The target was the bacterial regulatory protein RecX.

Target sequence: MARIMELGYLDDAEYTLRRARLLAERGYGDFSIESSLEGLGLPAQMIYDALMKIREEFAEENRIAMLMEKRDGTNRQKMIRFLAGRGFPFDKILNVMGGDD

Starting nanobody, numbered sequentially along the chain: QVQLQESGGGLVQAGGSLRLSCTYSGQTSDILLLGWFRQAPGKERETVATILVSDDLTQYADAVKGRFTISRDNAKDTVYLEMNSLKPEDTAVYYCASVTFTPSRGVRYNWGQGTQVTVSS

Predicted complex (target, then binder):
Amino acid sequence: MARIMELGYLDDAEYTLRRARLLAERGYGDFSIESSLEGLGLPAQMIYDALMKIREEFAEENRIAMLMEKRDGTNRQKMIRFLAGRGFPFDKILNVMGGDD
Amino acid sequence: QVQLQESGGGLVQAGGSLRLSCTYSGQTSDILLLGWFRQAPGKERETVATILVSDDLTQYADAVKGRFTISRDNAKDTVYLEMNSLKPEDTAVYYCASVTFTPSRGVRYNWGQGTQVTVSS
């Protein structure tokens, strides 16, 4: 019983991390990744652990920068709206756009 | 240049409510975002709530979700923070800010003077 449950937990953790990594690579922010994983019914601690690791691998600021480079020429209001819709916090979006004084 | 002035701070018991107001003026056509920020003693200033001026899309810090609401009244050039279910941890100086963008200056923050909110247990 306990061994089977432990193996099932490890499979869920691996799945959670792989899914989070895929979404980050596709240009989603942690708000959206968390919402997606919660929608699958994955445990909150497992989601937290996965997001912590993904931030180390591919920080939100770098995901934002990648998306902004792809959409060069978009006006600033539309860019902020797009990135917010991808689940990125406004403060990180603004920091990448031009820095805060 | 944008000028901002906060009002509505004060002393309130835990569980209570308070409404902050911030009037903004000047070159307001360049504003992208309006927001409320706070700084507790010995801590860095943190974002509380922000609102995108184009369509009123909002974001909130996790600590205030479900308790605080940001809104604005365009006719009065005023942004509000409705604070409910206040906790002692909400004690801070609250700042209103605008975020503007121009090609020559990039992204700029303009800050109000701040208003003290104290929540007693």

All structures here were modelled, and every verdict on stronger, weaker or unchanged binding came from computation rather than measurement.

In the first round, I31L + Y109G was predicted to impair binding severely. The binder's Ile31, in CDR1, had only grazed target Gln77, and its Tyr109, in CDR3, had grazed target Leu94 and Asp100. The variant had no reliable bound pose. Such faint contacts hardly explained the loss, though exchanging an aromatic ring for flexible glycine may have loosened CDR3. The starting design remained the baseline.

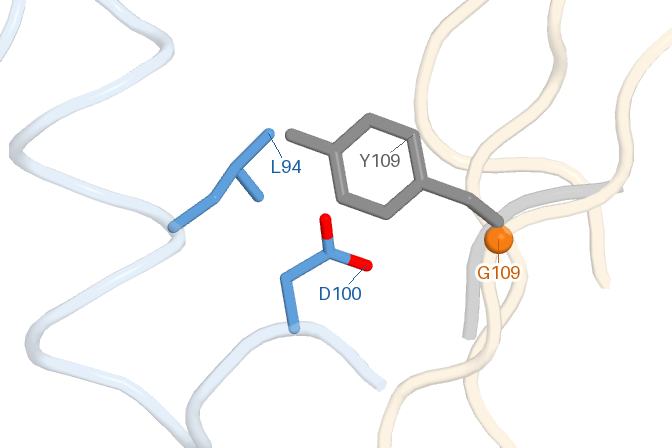
Y109G overlaid on the earlier pose near target Leu94 and Asp100, with the old side chain gray, the new one orange and target residues blue. These views use one predicted model apiece and draw its polar contacts as dashes; the text goes by what most predictions agree on, which may be fewer bonds.

With L52W + F101Q in round 2, computed binding fell steeply. The binder's Leu52, in CDR2, had rested against target Arg81, and Phe101, in CDR3, against target Arg76. The complex could no longer be modelled with confidence. Tryptophan may have been too bulky for the leucine's space, but the pairing left the cause open.

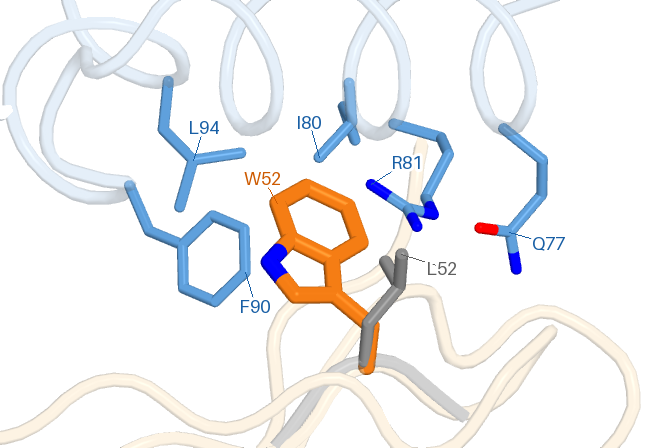
L52W overlaid on the earlier pose, with target Gln77, Ile80, Arg81, Phe90 and Leu94.

Round 3 brought L57F + F101V, which was predicted to be harmless, with no clear gain. In CDR2, Phe57 kept the leucine's contacts with target Arg81 and Phe90 and also reached Ala84, while Val101 still met target Arg76. The binder's Leu52 gained target Phe90, and Leu33 lost target Leu94. Position 57 apparently had room for a ring, and position 101 did not need one. The baseline was unchanged.

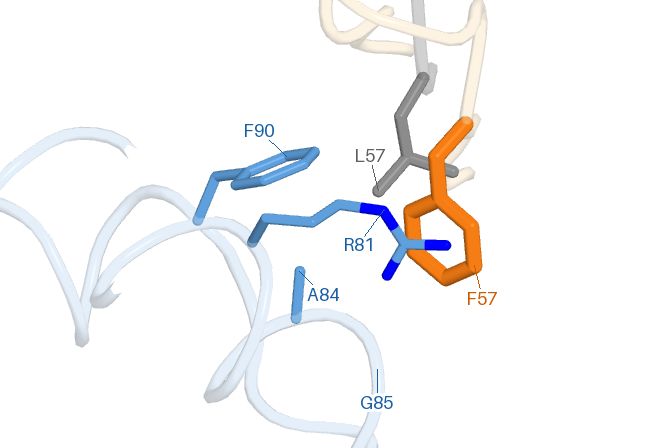
L57F beside target Arg81, Ala84, Gly85 and Phe90.

L32Y + L52V, in round 4, was predicted to be very harmful. Leu32 of CDR1 had lain against Gln77 and Ile80 on a target helix, with the binder's Leu52 on neighbouring Arg81. No credible pose emerged. Tyrosine might have crowded the helix, or the shorter valine might have failed to reach it.

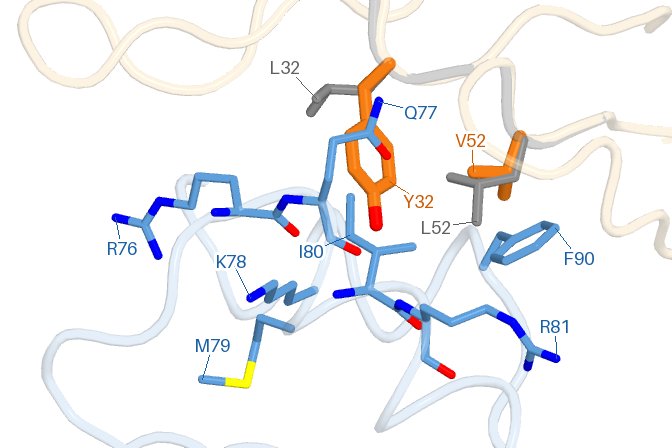
L32Y + L52V overlaid on the earlier pose, with target Arg76 through Arg81 and Phe90.

Computed binding also dropped sharply in round 5, with D55N + Q59H in CDR2. Asp55 had formed a salt bridge with target Arg81. Gln59 had hydrogen-bonded to the backbone of target Phe88 and Phe90 while lying against Pro89 and Phe90. Asparagine lacks the negative charge, and histidine holds its polar atoms differently from glutamine, so either could explain why the variant found no dependable pose.

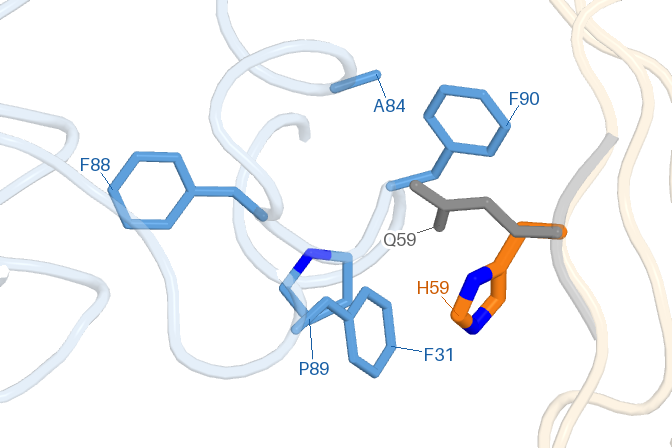
Q59H overlaid on the earlier pose, with target Phe31, Ala84, Phe88, Pro89 and Phe90.

Round 6 combined L32K + V99I and was predicted to improve binding. The nanobody shifted on the target. Lys32 gave up the leucine's contacts with target Gln77 and Ile80 and merely brushed Leu94. In CDR3, Ile99 met target Asp91, whereas valine had met Leu94. The binder's Leu33 and framework Phe37 also reached Asp91, and its Glu44 made a backbone hydrogen bond with target Tyr48.

In exchange, binder Thr50, Leu52 and Phe101 lost their packing against target Phe90, Arg81 and Arg76, respectively. The gain seemed to belong to the rearranged interface and could not be assigned to either mutation. This variant became the baseline.

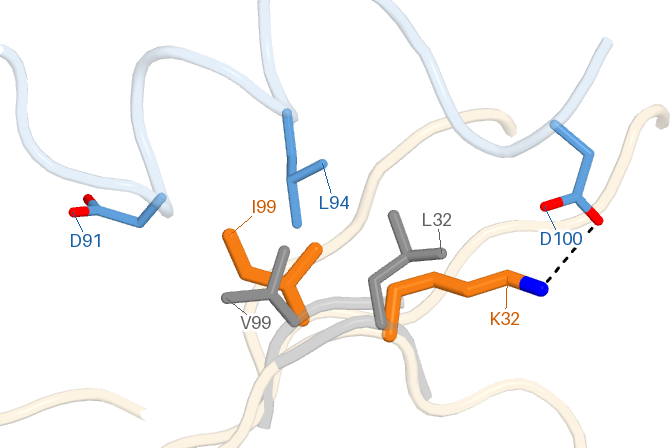
L32K + V99I, with the old binder overlaid on the new pose, near target Asp91, Leu94 and Asp100.

In round 7, L33F + Y109S sent computed binding far below the new baseline. Leu33 of CDR1 had touched target Phe90 and Asp91, and the binder's Tyr109 had both packed against Asp91 and hydrogen-bonded to it. The variant could not be placed reliably. Serine retains a hydroxyl but probably could not carry it far enough, and phenylalanine may have overfilled position 33.

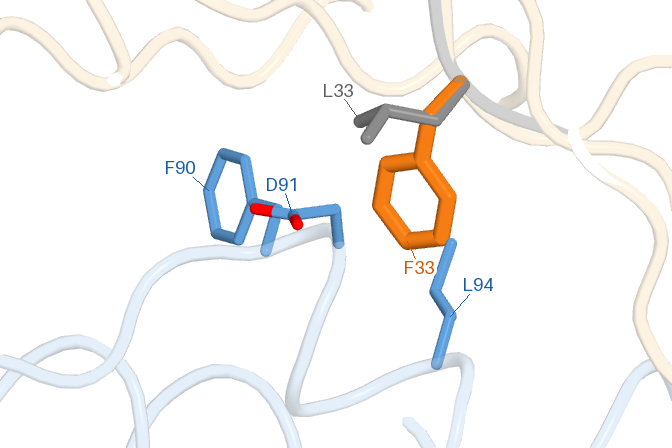
L33F overlaid on the earlier pose, with target Phe90, Asp91 and Leu94.

A large predicted loss of binding followed L52F + Y109W in round 8. In the baseline, the binder's Leu52 sat against hydrophobic target Phe90 and Leu94, and Tyr109 engaged Asp91. Both replacements were larger, and tryptophan lacked the tyrosine hydroxyl. With no convincing pose left, it seemed that added hydrophobic surface was no substitute for fit.

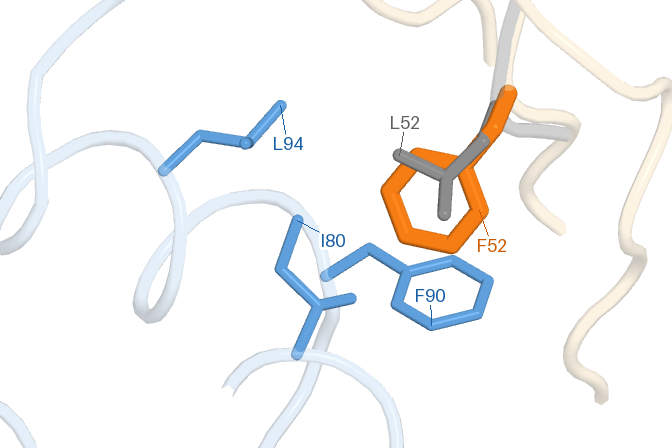
L52F overlaid on the earlier pose, with target Ile80, Phe90 and Leu94.

Round 9, T58Y + Q59Y, was predicted to impair binding greatly. Thr58 of CDR2 had scarcely reached target Phe90. Gln59 had touched target Phe31, Pro89 and Phe90 and retained its hydrogen bonds to the target backbone. The variant's placement was uncertain, plausibly because a tyrosine ring could not reproduce the bonding of a slender amide.

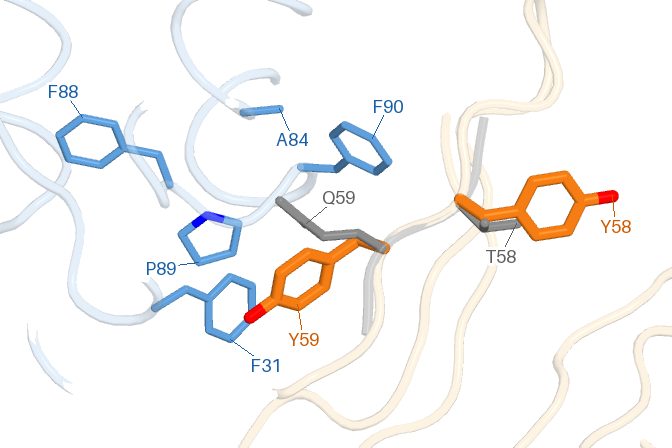
T58Y + Q59Y overlaid on the earlier pose, with target Phe31, Ala84, Phe88, Pro89 and Phe90.

For L33S + D55S + Y109F in round 10, computed binding went down heavily. Each mutation removed something the baseline used: the leucine bulk against target Phe90 and Asp91, the charge paired with target Arg81, and the hydroxyl available to Asp91. No trustworthy pose remained, and the three effects could not be separated.

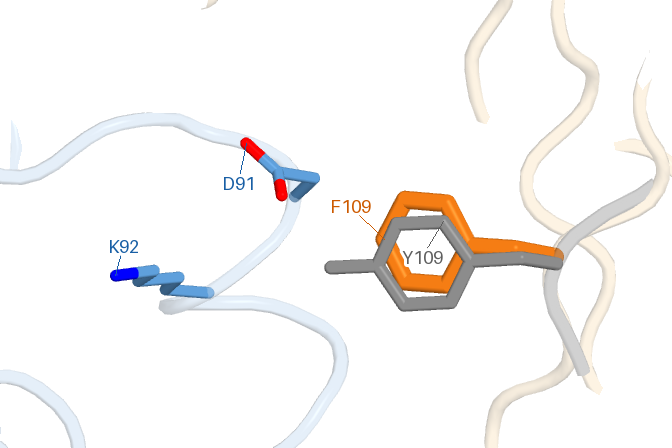
Y109F overlaid on the earlier pose, with target Asp91 and Lys92.

The CDR2 combination T50R + L52Y + L57Q was predicted to be very harmful in round 11. All three original residues had bordered target Phe90, Thr50 only faintly, with Leu52 also on target Leu94 and Leu57 on Arg81. The variant had no well-defined pose. Surrounding a hydrophobic ring with charged and polar groups, some of them bulky, probably suited this patch poorly.

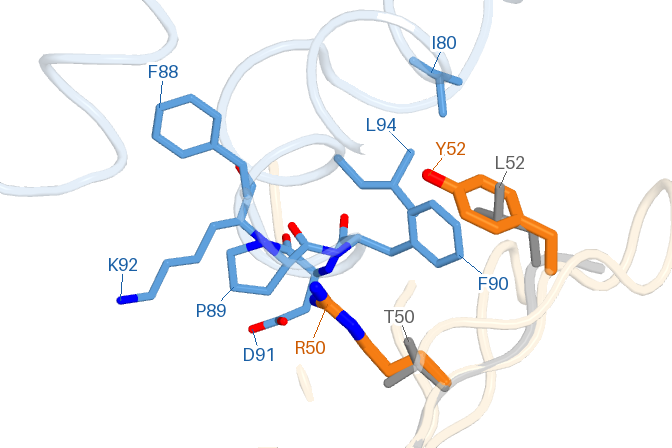
T50R + L52Y overlaid on the earlier pose, with target Ile80, Phe88 through Lys92, and Leu94.

Round 12 paired K32L + F101W, and computed binding stayed about level. The pose shifted, and the restored Leu32 regained target Gln77 and Ile80. Trp101 lay against target Arg76 and Met97, whereas phenylalanine had lain on Gly98 and Gly99. The binder's Leu52 gained target Ile80, and Ile99 and Val107 gained Leu94, but Leu33 and Phe37 left target Asp91 and the bond to Tyr48 disappeared. Gains and losses apparently balanced, and the round 6 design remained the baseline.

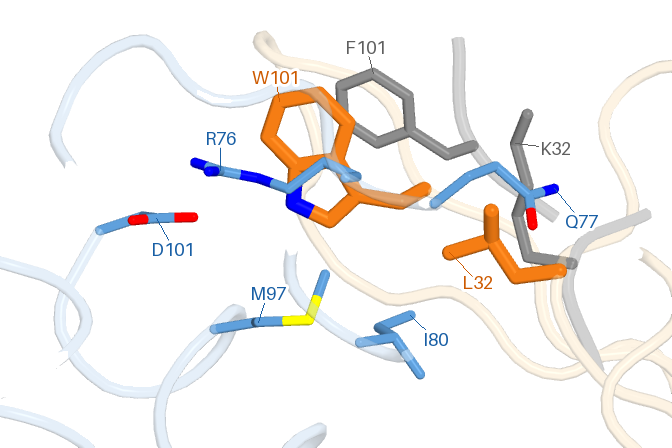
K32L + F101W, with the old binder overlaid on the new pose, near target Arg76, Gln77, Ile80, Met97 and Asp101.

K32H + I99R, in round 13, was predicted to impair binding markedly. The binder's Lys32 had had little contact to lose, while Ile99 had rested on target Asp91. Arginine might seem a natural partner for that acid, yet no reliable pose formed. Its long, charged side chain may have fitted badly so near hydrophobic target Leu94, although the histidine could also have contributed.

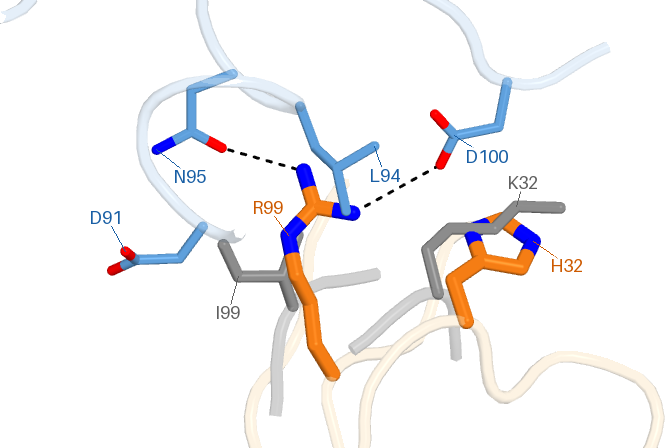
K32H + I99R, with target Asp91, Leu94, Asn95 and Asp100.

In round 14, computed binding plunged with L52Y + Y109F. The first mutation put a large, polar-tipped ring where leucine had met target Phe90 and Leu94. The second kept a ring but removed the hydroxyl that could bond to target Asp91. Both had appeared in earlier variants without a dependable pose, and the same happened here.

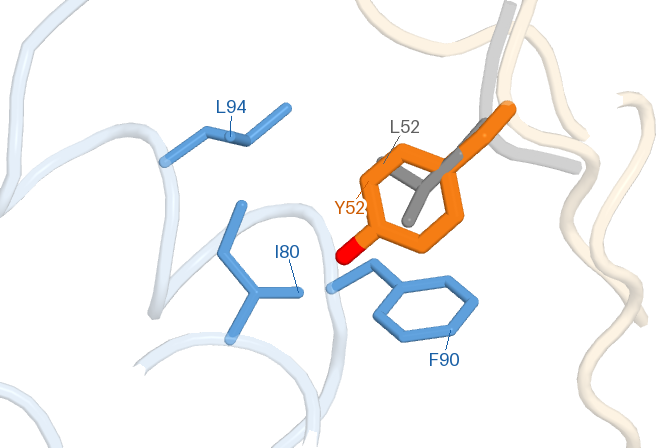
L52Y overlaid on the earlier pose, with target Ile80, Phe90 and Leu94.

Round 15 introduced T50L + Q59L, predicted to be strongly harmful. Leucine might have extended Thr50's marginal contact with target Phe90, but at position 59 its side chain could not hydrogen-bond to the backbone of target Phe88 and Phe90. The lack of a credible pose suggested that this site needed polar bonding as well as packing.

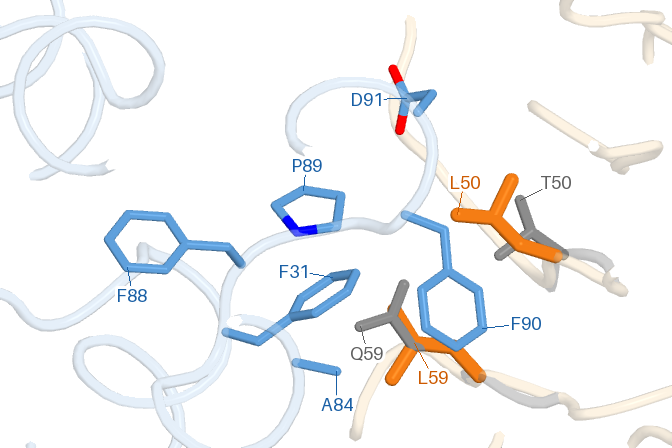
T50L + Q59L overlaid on the earlier pose, with target Phe31, Ala84 and Phe88 through Asp91.

Q59S + Y109I lowered computed binding drastically in round 16. Serine was polar but probably too short to reach the target backbone as glutamine had, and isoleucine could not replace tyrosine's hydrogen bond to target Asp91. Again the complex could not be modelled with confidence.

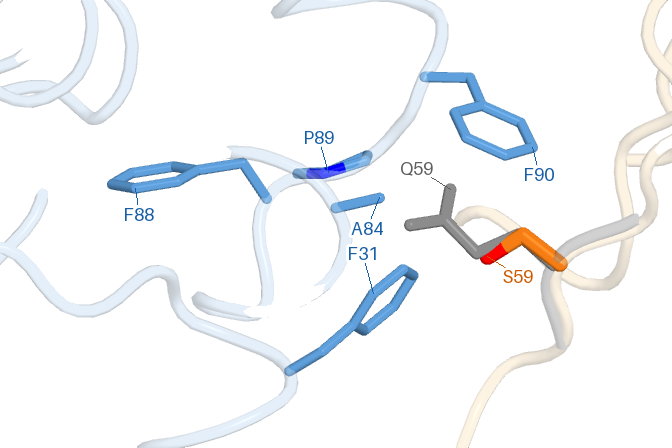
Q59S overlaid on the earlier pose, with target Phe31, Ala84, Phe88, Pro89 and Phe90.

With L33I + T50H + S104V in round 17, computed binding went up. The pose shifted, and Ile33 nestled against target Ile80, Phe90 and Leu94, where leucine had met Phe90 and Asp91. His50 packed against Phe90, which threonine had only skimmed. In CDR3, Ser104 had lacked a steady partner, but Val104 touched target Asp101 and made a backbone hydrogen bond with it.

The binder's framework Thr47 now packed against and hydrogen-bonded to target Asp91, and Ile99 reached Leu94. Its Phe37 left Asp91, and Glu44 lost target Tyr48 and Met52. Fuller coverage of the hydrophobic patch was a plausible source of the gain, though no mutation was isolated. All three were carried into the new baseline.

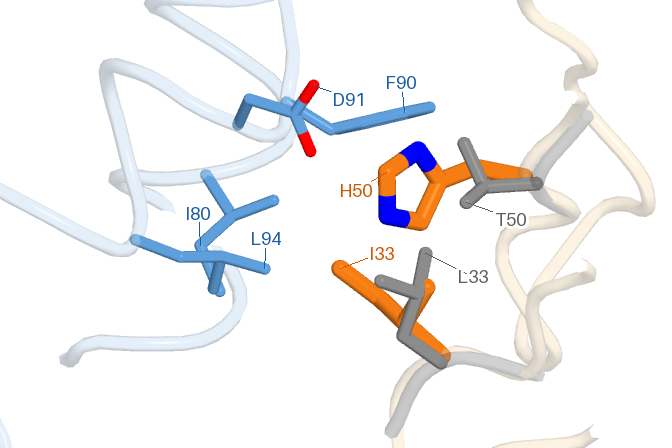
L33I + T50H, with the old binder overlaid on the new pose, near target Ile80, Phe90, Asp91 and Leu94.

In round 18, K32L + F101Q was predicted to be helpful. Lys32 had only brushed target Gln77, whereas Leu32 settled against both Gln77 and Ile80. Phe101 had covered target Arg76, Gln77 and Ile80, while Gln101 kept just Arg76. The binder's His50 gained target Asp91, Leu52 regained Arg81, and Ser54 reached Gln77. Leucine may have taken over the helix surface that the ring vacated. Both mutations were kept, and the return of F101Q suggested that L52W, or the different background, had caused the loss in round 2.

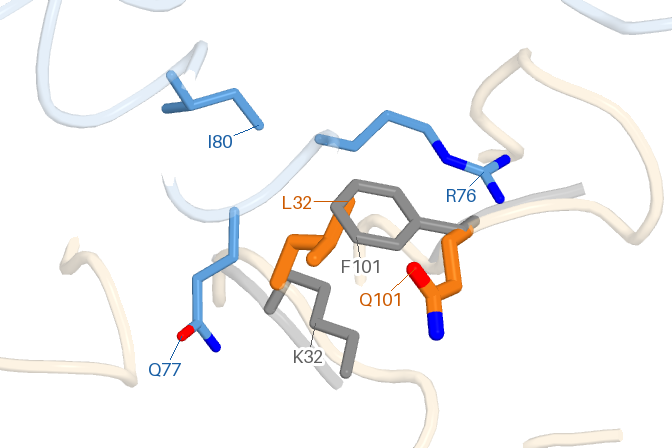
K32L + F101Q beside target Arg76, Gln77 and Ile80.

This was the best design overall, with a confidently modelled interface and predicted binding far above that of the start. It carried L33I + T50H + V99I + F101Q + S104V, with position 32 back at leucine.

Final sequence: QVQLQESGGGLVQAGGSLRLSCTYSGQTSDILILGWFRQAPGKERETVAHILVSDDLTQYADAVKGRFTISRDNAKDTVYLEMNSLKPEDTAVYYCASITQTPVRGVRYNWGQGTQVTVSS

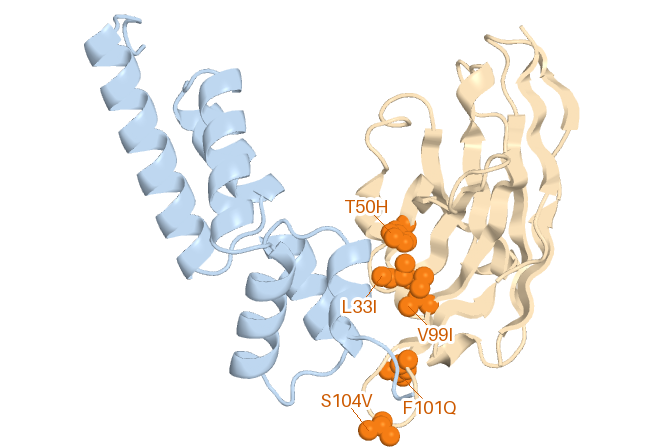
The final complex, with the target pale blue, the binder pale orange and the side chains that differ from the start as orange spheres.

Taken together, the predictions favored close-fitting, mostly aliphatic side chains over the target's Ile80, Phe90, Leu94 and Met97. The binder supplied these through Leu32, Ile33, Ile99 and Val107, with His50 against Phe90 and Leu52 and Leu57 along Arg81. Position 57 also accepted phenylalanine, and position 101 met target Arg76 with side chains as different as valine, tryptophan and glutamine.

Around that core, the models favored well-placed polar groups: Asp55 for the charge of target Arg81, the Gln59 amide for the backbone of target Phe88 and Phe90, and the Thr47 hydroxyl for target Asp91. In the final complex, CDR3 residues Thr102, Val104, Arg105 and Gly106 hydrogen-bonded to target Asp100, with Thr102 and Gly106 also bonding to Arg76 and Val107 to Gly98. Most of these bonds used backbone atoms, so loop shape probably mattered as much as side-chain identity.

The predictions argued against replacing the binder's Leu52, Asp55, Gln59 or Tyr109, although Tyr109 was not among the final contacts. Phenylalanine or serine at 33, arginine or leucine at 50, tyrosine or histidine at 32, and arginine at 99 also appeared only in variants with much poorer computed binding. Because mutations always came in groups, these cautions applied most firmly to the combinations tried.